The target is a dynein light chain from Strongyloidea, with the sequence: MSVSVATCRDSDLARFMNNAMASYIHDMGALSKSVLDQIVAYRKPGTWLVHAEIISGRAQGRDWQTTTNGDIFTGRSSYGCFYHDMQTYVLVLRLY

The starting design is a 65-residue minibinder: NILELEIGGYKFPIPVPKDKEIAKSILYSMKDFLKEYLKEKGKSSKELEKEIDEQFKKAIIEVEN

Co-folded model of the target and the binder:
Amino acid sequence: MSVSVATCRDSDLARFMNNAMASYIHDMGALSKSVLDQIVAYRKPGTWLVHAEIISGRAQGRDWQTTTNGDIFTGRSSYGCFYHDMQTYVLVLRLY
Amino acid sequence: NILELEIGGYKFPIPVPKDKEIAKSILYSMKDFLKEYLKEKGKSSKELEKEIDEQFKKAIIEVEN
């Protein structure tokens, strides 16, 4: 049984991350894009950054993708949601 | 464990796992992303890249602590 850690008080973001991982756990580009697409489709306020990364095996640190719908140096980022297990790390930040 | 970096006056929270090697992997990938992002937007400067390097170096030291 894998050990996972999630810190997410936003049930919508939690659902979006779970959906994306269920569909794209093998593709960090698709995973991160899926989370961002769901945020936009749900019309959550703000602009966001999603980072997804493989953190185990030979792909550790080499297989990652970050997707954003805003400029990361025009505001003050705040913590959105965070998830990791033995293989995958996903971070969702609200940029502003 | 959330590492707060300050780059160009902007605070950038990076939560990391307790495993030191995994935490460092995330910090390196986030640093690479930030540098490439700034180049793609035409906002890169020697001063900002130096600040990014310094902030991520501090974060690495905190992880190894």

The site is a face of the target's β-sheet and the loops around it. The binder's second strand runs along target residues 73 to 79 and on toward Phe82 and Tyr89. The binder's first helix crosses the sheet, from the target's Ile55 past Glu53, His51 and Trp64 to the loop bearing Asp71, Ile72 and Phe73. All structures and binding effects described here come from computation, not experiment. Each mutant is built on the running best, initially the starting design, and compared with it.

The first mutant carries Lys43Glu, in a binder loop where the lysine forms a salt bridge with the target's Asp71. The mutation is predicted to be tolerated, with no real change, and the running best stays. Glu43 has no stable partner on the target. Since even a charge reversal costs so little, the salt bridge is probably peripheral.

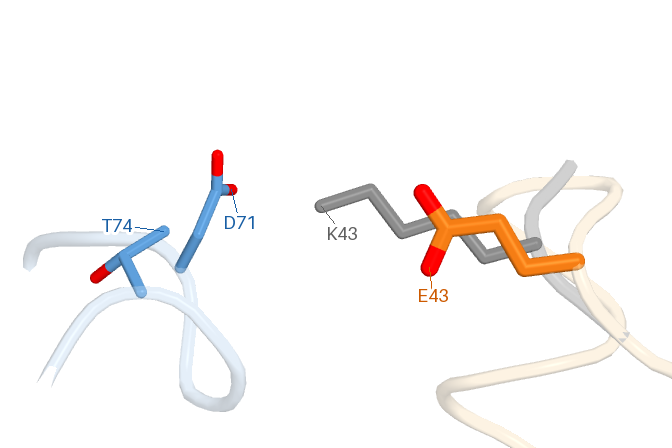
Lys43Glu near the target's Asp71 and Thr74, with the old side chain gray, the new one orange and target residues blue. Only one of the repeated predictions is pictured each time, with dashes for its possible hydrogen bonds; the text counts only contacts that most of the models share.

Pro13Lys replaces a proline in the binder's second strand that rests against the target's Ser77 and Ser78. It is predicted to be damaging and is dropped. The model cannot place this mutant reliably, so its contacts are unknown. A compact, rigid ring may suit this close approach better than a long, charged chain.

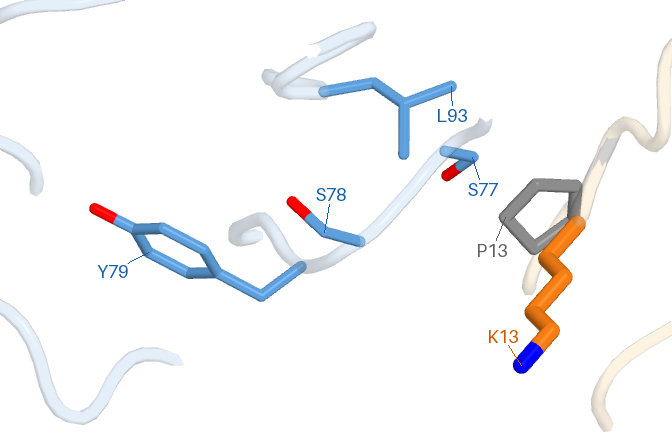
Pro13Lys with the target's Ser77, Ser78, Tyr79 and Leu93.

Further along the strand comes Pro15Tyr. The proline touches the target's Tyr79, Phe82 and Leu91, and its backbone hydrogen-bonds to Tyr89. Tyrosine is predicted to be tolerated, leaving the running best in place. It keeps the hydrogen bond and the Phe82 contact but loses Tyr79 and Leu91, so the extra bulk appears to add nothing useful.

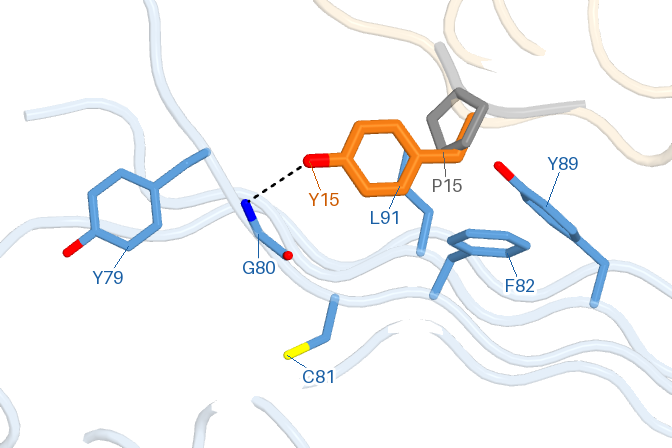
Pro15Tyr with the target's Tyr79, Phe82, Tyr89 and Leu91.

Pro15Ala puts a methyl group in place of the same ring, beside the target's Tyr79, Phe82 and Leu91. This mutation is predicted to be advantageous and becomes the running best. Ala15 retains the target's Tyr79 and Phe82 and the backbone bond to Tyr89, though not Leu91. Elsewhere, binder Pro17 gains contact with target Tyr89 and binder Tyr37 with target Phe73, while binder Ser25 loses its hydrogen bond to target Glu53. A small residue free of proline's backbone constraint may let the strand settle more comfortably.

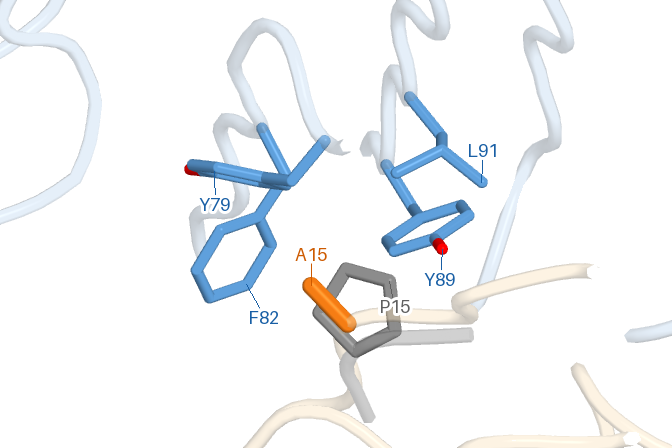
Pro15Ala with the target's Tyr79, Phe82, Tyr89 and Leu91.

The next mutant combines Ala15Leu with Leu38His. The alanine lies against the target's Tyr79 and Phe82, and Leu38, in the binder's first helix, against the target's Phe73. The pair is predicted to be severely damaging and is discarded. No dependable complex emerges. Branched leucine could crowd the strand, or polar histidine could spoil a hydrophobic contact, and the effects cannot be separated.

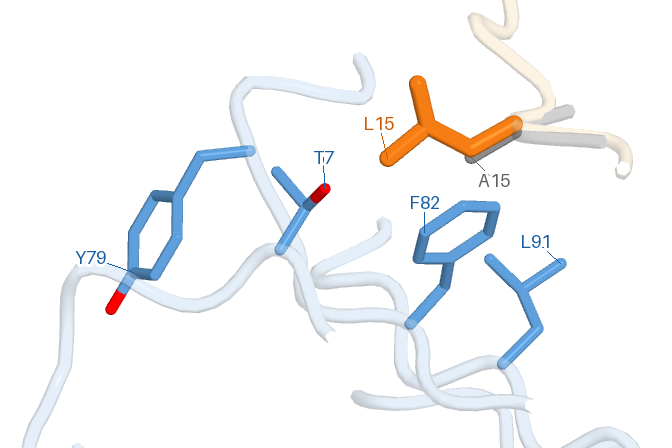
Ala15Leu with the target's Thr7, Tyr79, Phe82 and Leu91.

Pro13Phe and Phe33Met are made together. Pro13 sits by the target's Ser77 and Ser78, while Phe33 projects from the helix onto the target's Leu49, Trp64, Thr66 and Ile72. The prediction is that they are damaging, and neither is kept. Phe13 only grazes the target's Ser77, Ser78 and Leu93, and Met33 holds just Trp64 and Thr66. Binder Ala15 also loses target Tyr79, and binder Leu34 loses target Phe73. Both mutated positions seem to fit more loosely, so either could be responsible.

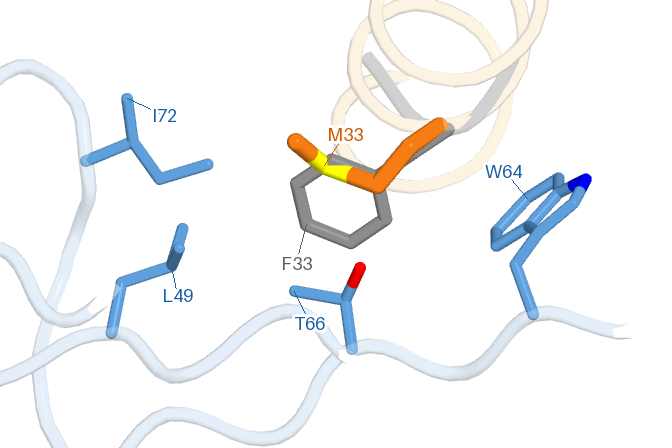
Phe33Met with the target's Leu49, Trp64, Thr66 and Ile72.

Another mutant pairs Lys11Glu, at a strand residue that only brushes the target's Ser77, with Phe33Ile, at the ring covering the target's Leu49, Trp64, Thr66 and Ile72. It is predicted to be damaging and is set aside. Glu11 makes a backbone-to-backbone hydrogen bond with target Ser77, but Ile33 reaches only target His51 and Trp64. Binder Pro17 and Ile22 lose the target's Tyr89 and Ile55, respectively, and binder Tyr37 loses its bond to the backbone of target Ile72. Isoleucine may be too short to span this patch, although the charge reversal could also contribute.

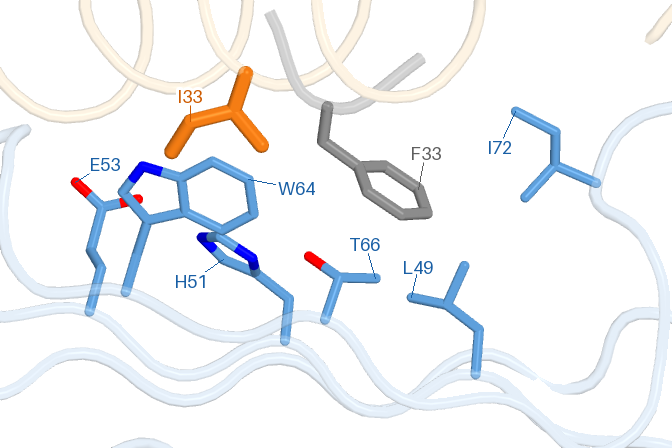
Phe33Ile with the target's Leu49, His51, Glu53, Trp64, Thr66 and Ile72.

Ile26His changes a binder helix residue in contact with the target's Ile55 and Tyr89. On its own it is predicted to be highly damaging, and Ile26 stays. The binding mode becomes uncertain. A likely explanation is that histidine brings polar atoms and a flat ring into a space suited to an aliphatic side chain.

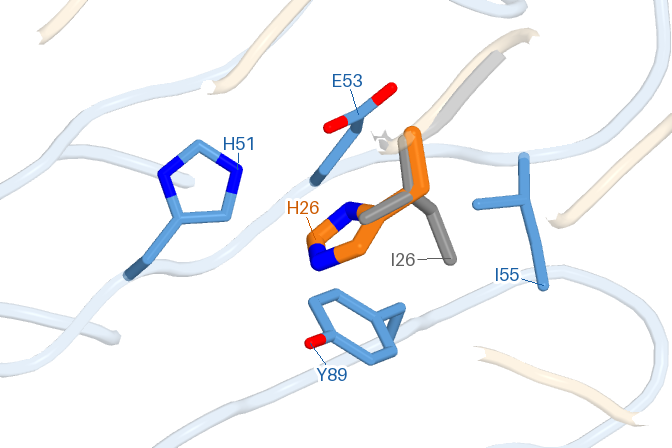
Ile26His, laid onto the earlier design's pose, with the target's His51, Glu53, Ile55 and Tyr89.

Tyr10Lys and Lys11Thr alter neighbors in the binder's second strand. Tyr10 lies over the target's Phe73 and Gly75, and Lys11 has slight contact with the target's Ser77. Together they are predicted to be advantageous, and both enter the running best. Lys10 lies along target residues 72 to 77, hydrogen-bonding to Ser77 and to the backbones of Ile72, Thr74 and Leu95. Thr11 remains marginal, and binder Met30 picks up target Leu91. Lysine's flexible chain and ammonium group are well suited to reaching backbone carbonyls, which makes Lys10 the likelier source of the gain, though it is not tested alone.

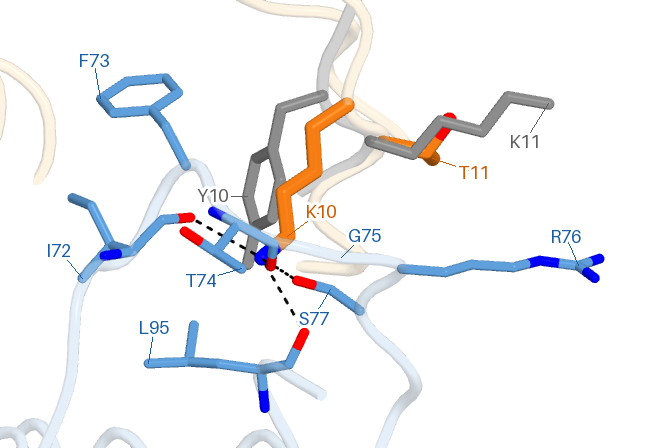
Tyr10Lys and Lys11Thr with the target's Ile72 through Ser77 and Leu95.

In the binder's helix, Ile22Tyr is combined with Met30Leu. Ile22 touches the target's Ile55, and Met30 the target's His51 and Leu91. This mutant is predicted to be advantageous and takes over as the running best. Tyr22 keeps target Ile55 and extends to Met86, touching it and hydrogen-bonding to its backbone. Leu30 keeps only target His51, but binder Ile14 now meets target Leu91. Binder Ser25 gains a bond to the backbone of target Gly61, and binder Lys10 no longer leans on target Ile72. Tyrosine plausibly helps by bridging two target loops, but the credit belongs to the pair.

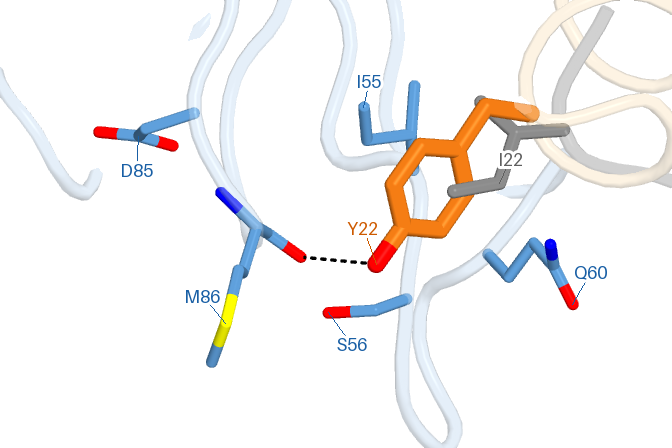
Ile22Tyr with the target's Ile55, Ser56, Gln60, Asp85 and Met86.

Lys10Glu comes with Leu34Val. Lys10 makes the hydrogen bonds around the target's Ile72, Thr74, Ser77 and Leu95, and helix residue Leu34 contacts the target's Ile72. The combination is predicted to be very damaging and is not retained. Its position on the target is unresolved. A carboxylate cannot donate hydrogen bonds to backbone carbonyls, which may explain the loss, but valine is also shorter than leucine and less comfortable in a helix.

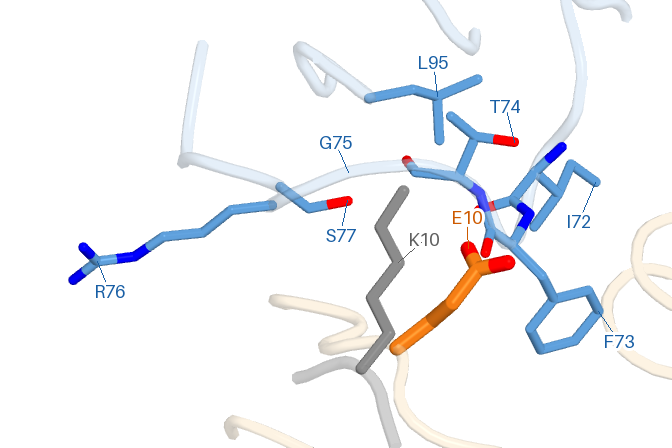
Lys10Glu, laid onto the earlier design's pose, with the target's Ile72 through Ser77 and Leu95.

Tyr37Phe removes a single hydroxyl from the binder's helix. The tyrosine hydrogen-bonds to the target's Asp71 and the Ile72 backbone, and its ring meets Ile72 and Phe73. The change is predicted to be strongly damaging, so tyrosine remains. Phe37 keeps only the contact with target Ile72. Binder Lys10 and Ser25 lose their bonds to the backbones of target Ile72 and Gly61, and binder Phe12 loses target Ile72, although binder Phe33 gains target Leu49. The hydroxyl appears to fasten the helix to this loop and so help position the rest of the interface.

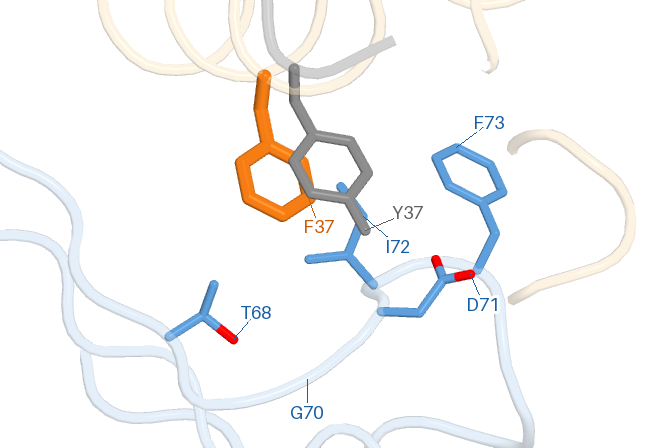
Tyr37Phe with the target's Thr68, Gly70, Asp71, Ile72 and Phe73.

Tyr22Met and Tyr37Ser replace tyrosines at opposite ends of the helix. Tyr22 engages the target's Ile55 and Met86, and Tyr37 the target's Asp71, Ile72 and Phe73. The mutant is predicted to be severely damaging and is dropped. The model finds no trustworthy arrangement for it. Serine has a hydroxyl but is probably too short to put it where tyrosine does. Given the result with Tyr37Phe, that could suffice, leaving the effect of Met22 unknown.

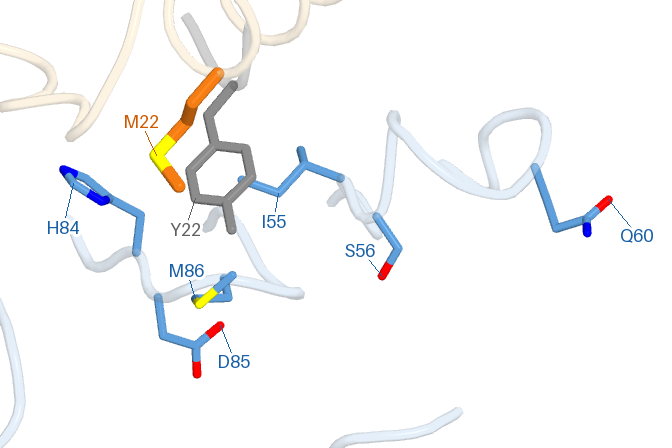
Tyr22Met with the target's Ile55, Ser56, Gln60, His84, Asp85 and Met86.

Pro17Leu is paired with Tyr22His. Pro17, in the binder loop between strand and helix, rests against the target's His84 and Tyr89, while Tyr22 spans the target's Ile55 and Met86. These mutations are predicted to be highly damaging, and the running best is unchanged. No reliable contacts can be read. Leucine may loosen a loop that proline stiffens, and histidine may fall short of the target's Met86 backbone, but neither is isolated.

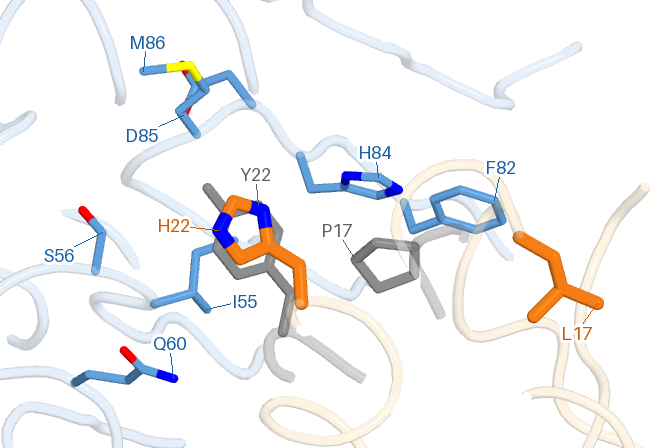
Tyr22His and Pro17Leu with the target's Ile55, Gln60, Phe82, His84 and Met86.

Val16Asn and Glu36Gln involve a binder loop residue that grazes the target's Phe82 and a helix residue that grazes the target's Trp64. The predicted effect is very damaging, and both are discarded. The complex is poorly defined, and such light original contacts do not explain why.

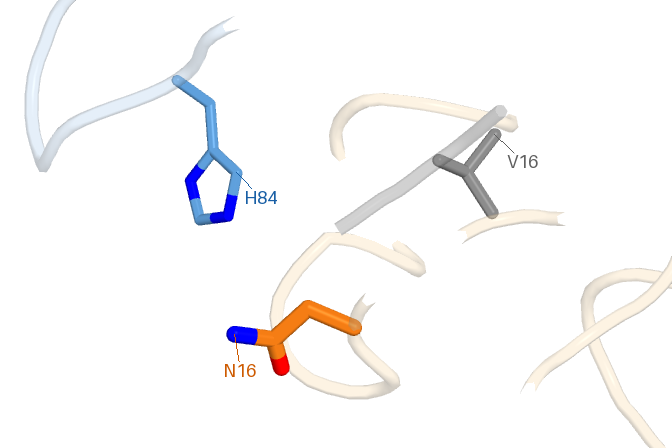
Val16Asn, laid onto the earlier design's pose, with the target's His84.

Ala15Phe enlarges the strand residue that touches the target's Tyr79 and Phe82 and bonds through its backbone to Tyr89. It is predicted to be damaging, and alanine stays. Phe15 preserves the backbone bond and the Phe82 contact but trades target Tyr79 for target Thr7 and Gly80. Binder Pro13 also loses the target's Ser77 and Ser78. The ring seems to find room by displacing the strand, which fits with tyrosine merely matching proline here while alanine improves on it.

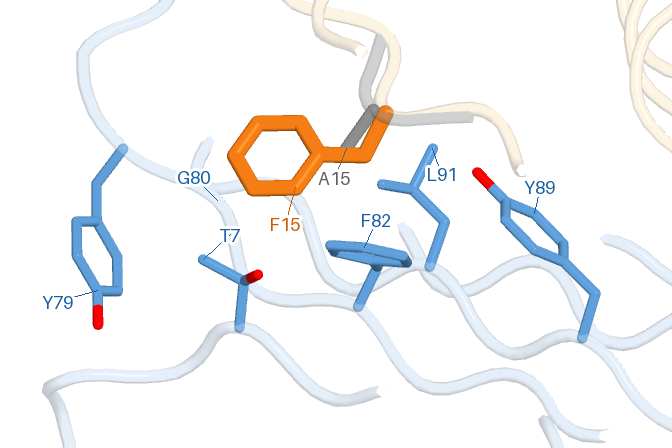
Ala15Phe with the target's Thr7, Tyr79, Gly80, Phe82, Tyr89 and Leu91.

Val16Lys changes only the loop valine, with its glancing contact to the target's Phe82. This is predicted to be severely damaging and is not carried forward. The mutant cannot be placed with any certainty. The original contact does not account for this, but since the asparagine mutant also suffers, valine may support the binder's own fold or loop shape.

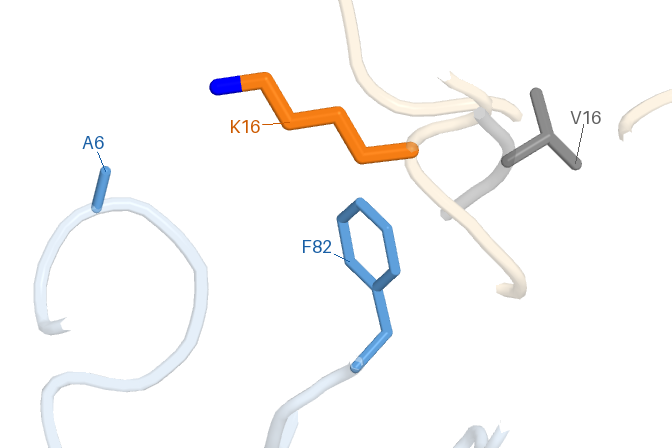
Val16Lys, laid onto the earlier design's pose, with the target's Ala6 and Phe82.

Ile7Trp lies in the binder's first strand, where isoleucine meets the target's Phe73. Tryptophan is predicted to be strongly damaging, so Ile7 is kept. No credible bound structure results. The indole may be too large for a spot where binder Phe12, Tyr37 and Leu38 also gather around the target's Phe73.

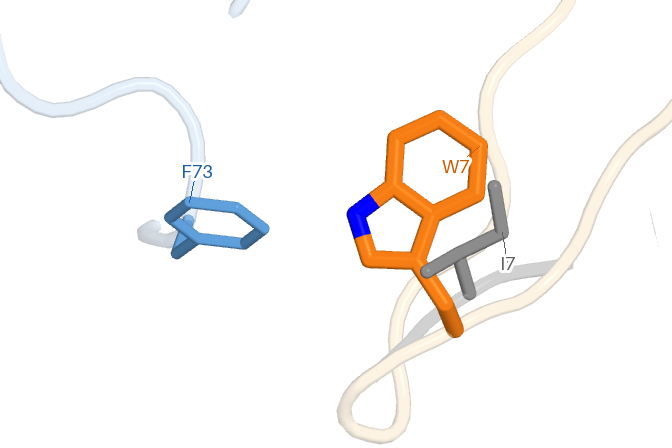
Ile7Trp with the target's Phe73.

The best design overall carries Tyr10Lys, Lys11Thr, Pro15Ala, Ile22Tyr and Met30Leu. It is predicted to bind far better than the starting design, and its interface is modelled with confidence.

Its sequence is: NILELEIGGKTFPIAVPKDKEYAKSILYSLKDFLKEYLKEKGKSSKELEKEIDEQFKKAIIEVEN

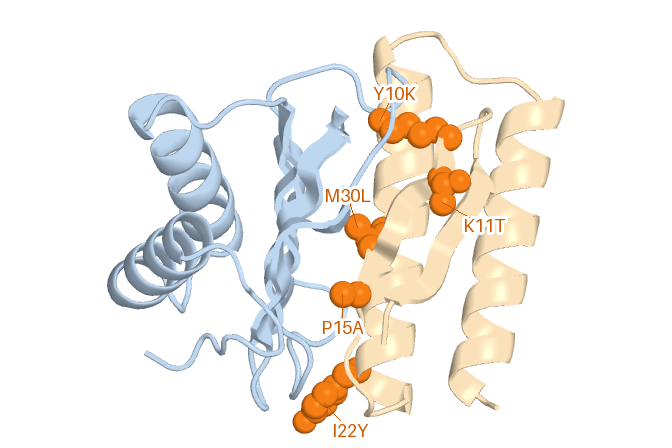
The final complex, with the target pale blue, the binder pale orange and the side chains that differ from the start shown as orange spheres.

The predictions favor a binder that holds the target's loop from Asp71 to Ser77 with well-placed hydrogen-bond donors. The clearest case is tyrosine at binder position 37, where the ring alone is not enough. Lysine at 10 is favored as well, with evidence from paired mutations only. Hydrophobic residues at binder positions 7, 12, 34 and 38 surround the target's Ile72 and Phe73, whereas the salt bridge from position 43 looks dispensable.

Along the binder's strand, the predictions favor compact residues: proline at 13, and alanine at 15 with its backbone bonded to the target's Tyr89. Valine at 16 and proline at 17 are best left in place. On the helix, they favor isoleucine at 26 against the target's Ile55 and Tyr89. Less certainly, they favor phenylalanine at 33 over the target's Trp64, and tyrosine at 22, reaching the target's Met86, together with leucine at 30. Binder Ser25 and Ser29 hydrogen-bond to the target's Glu53 but are untested. The changes to avoid are added bulk at binder positions 7 and 15, lysine at 13 or 16, histidine at 26, loss of the hydroxyl at 37 and, probably, a negative charge at 10.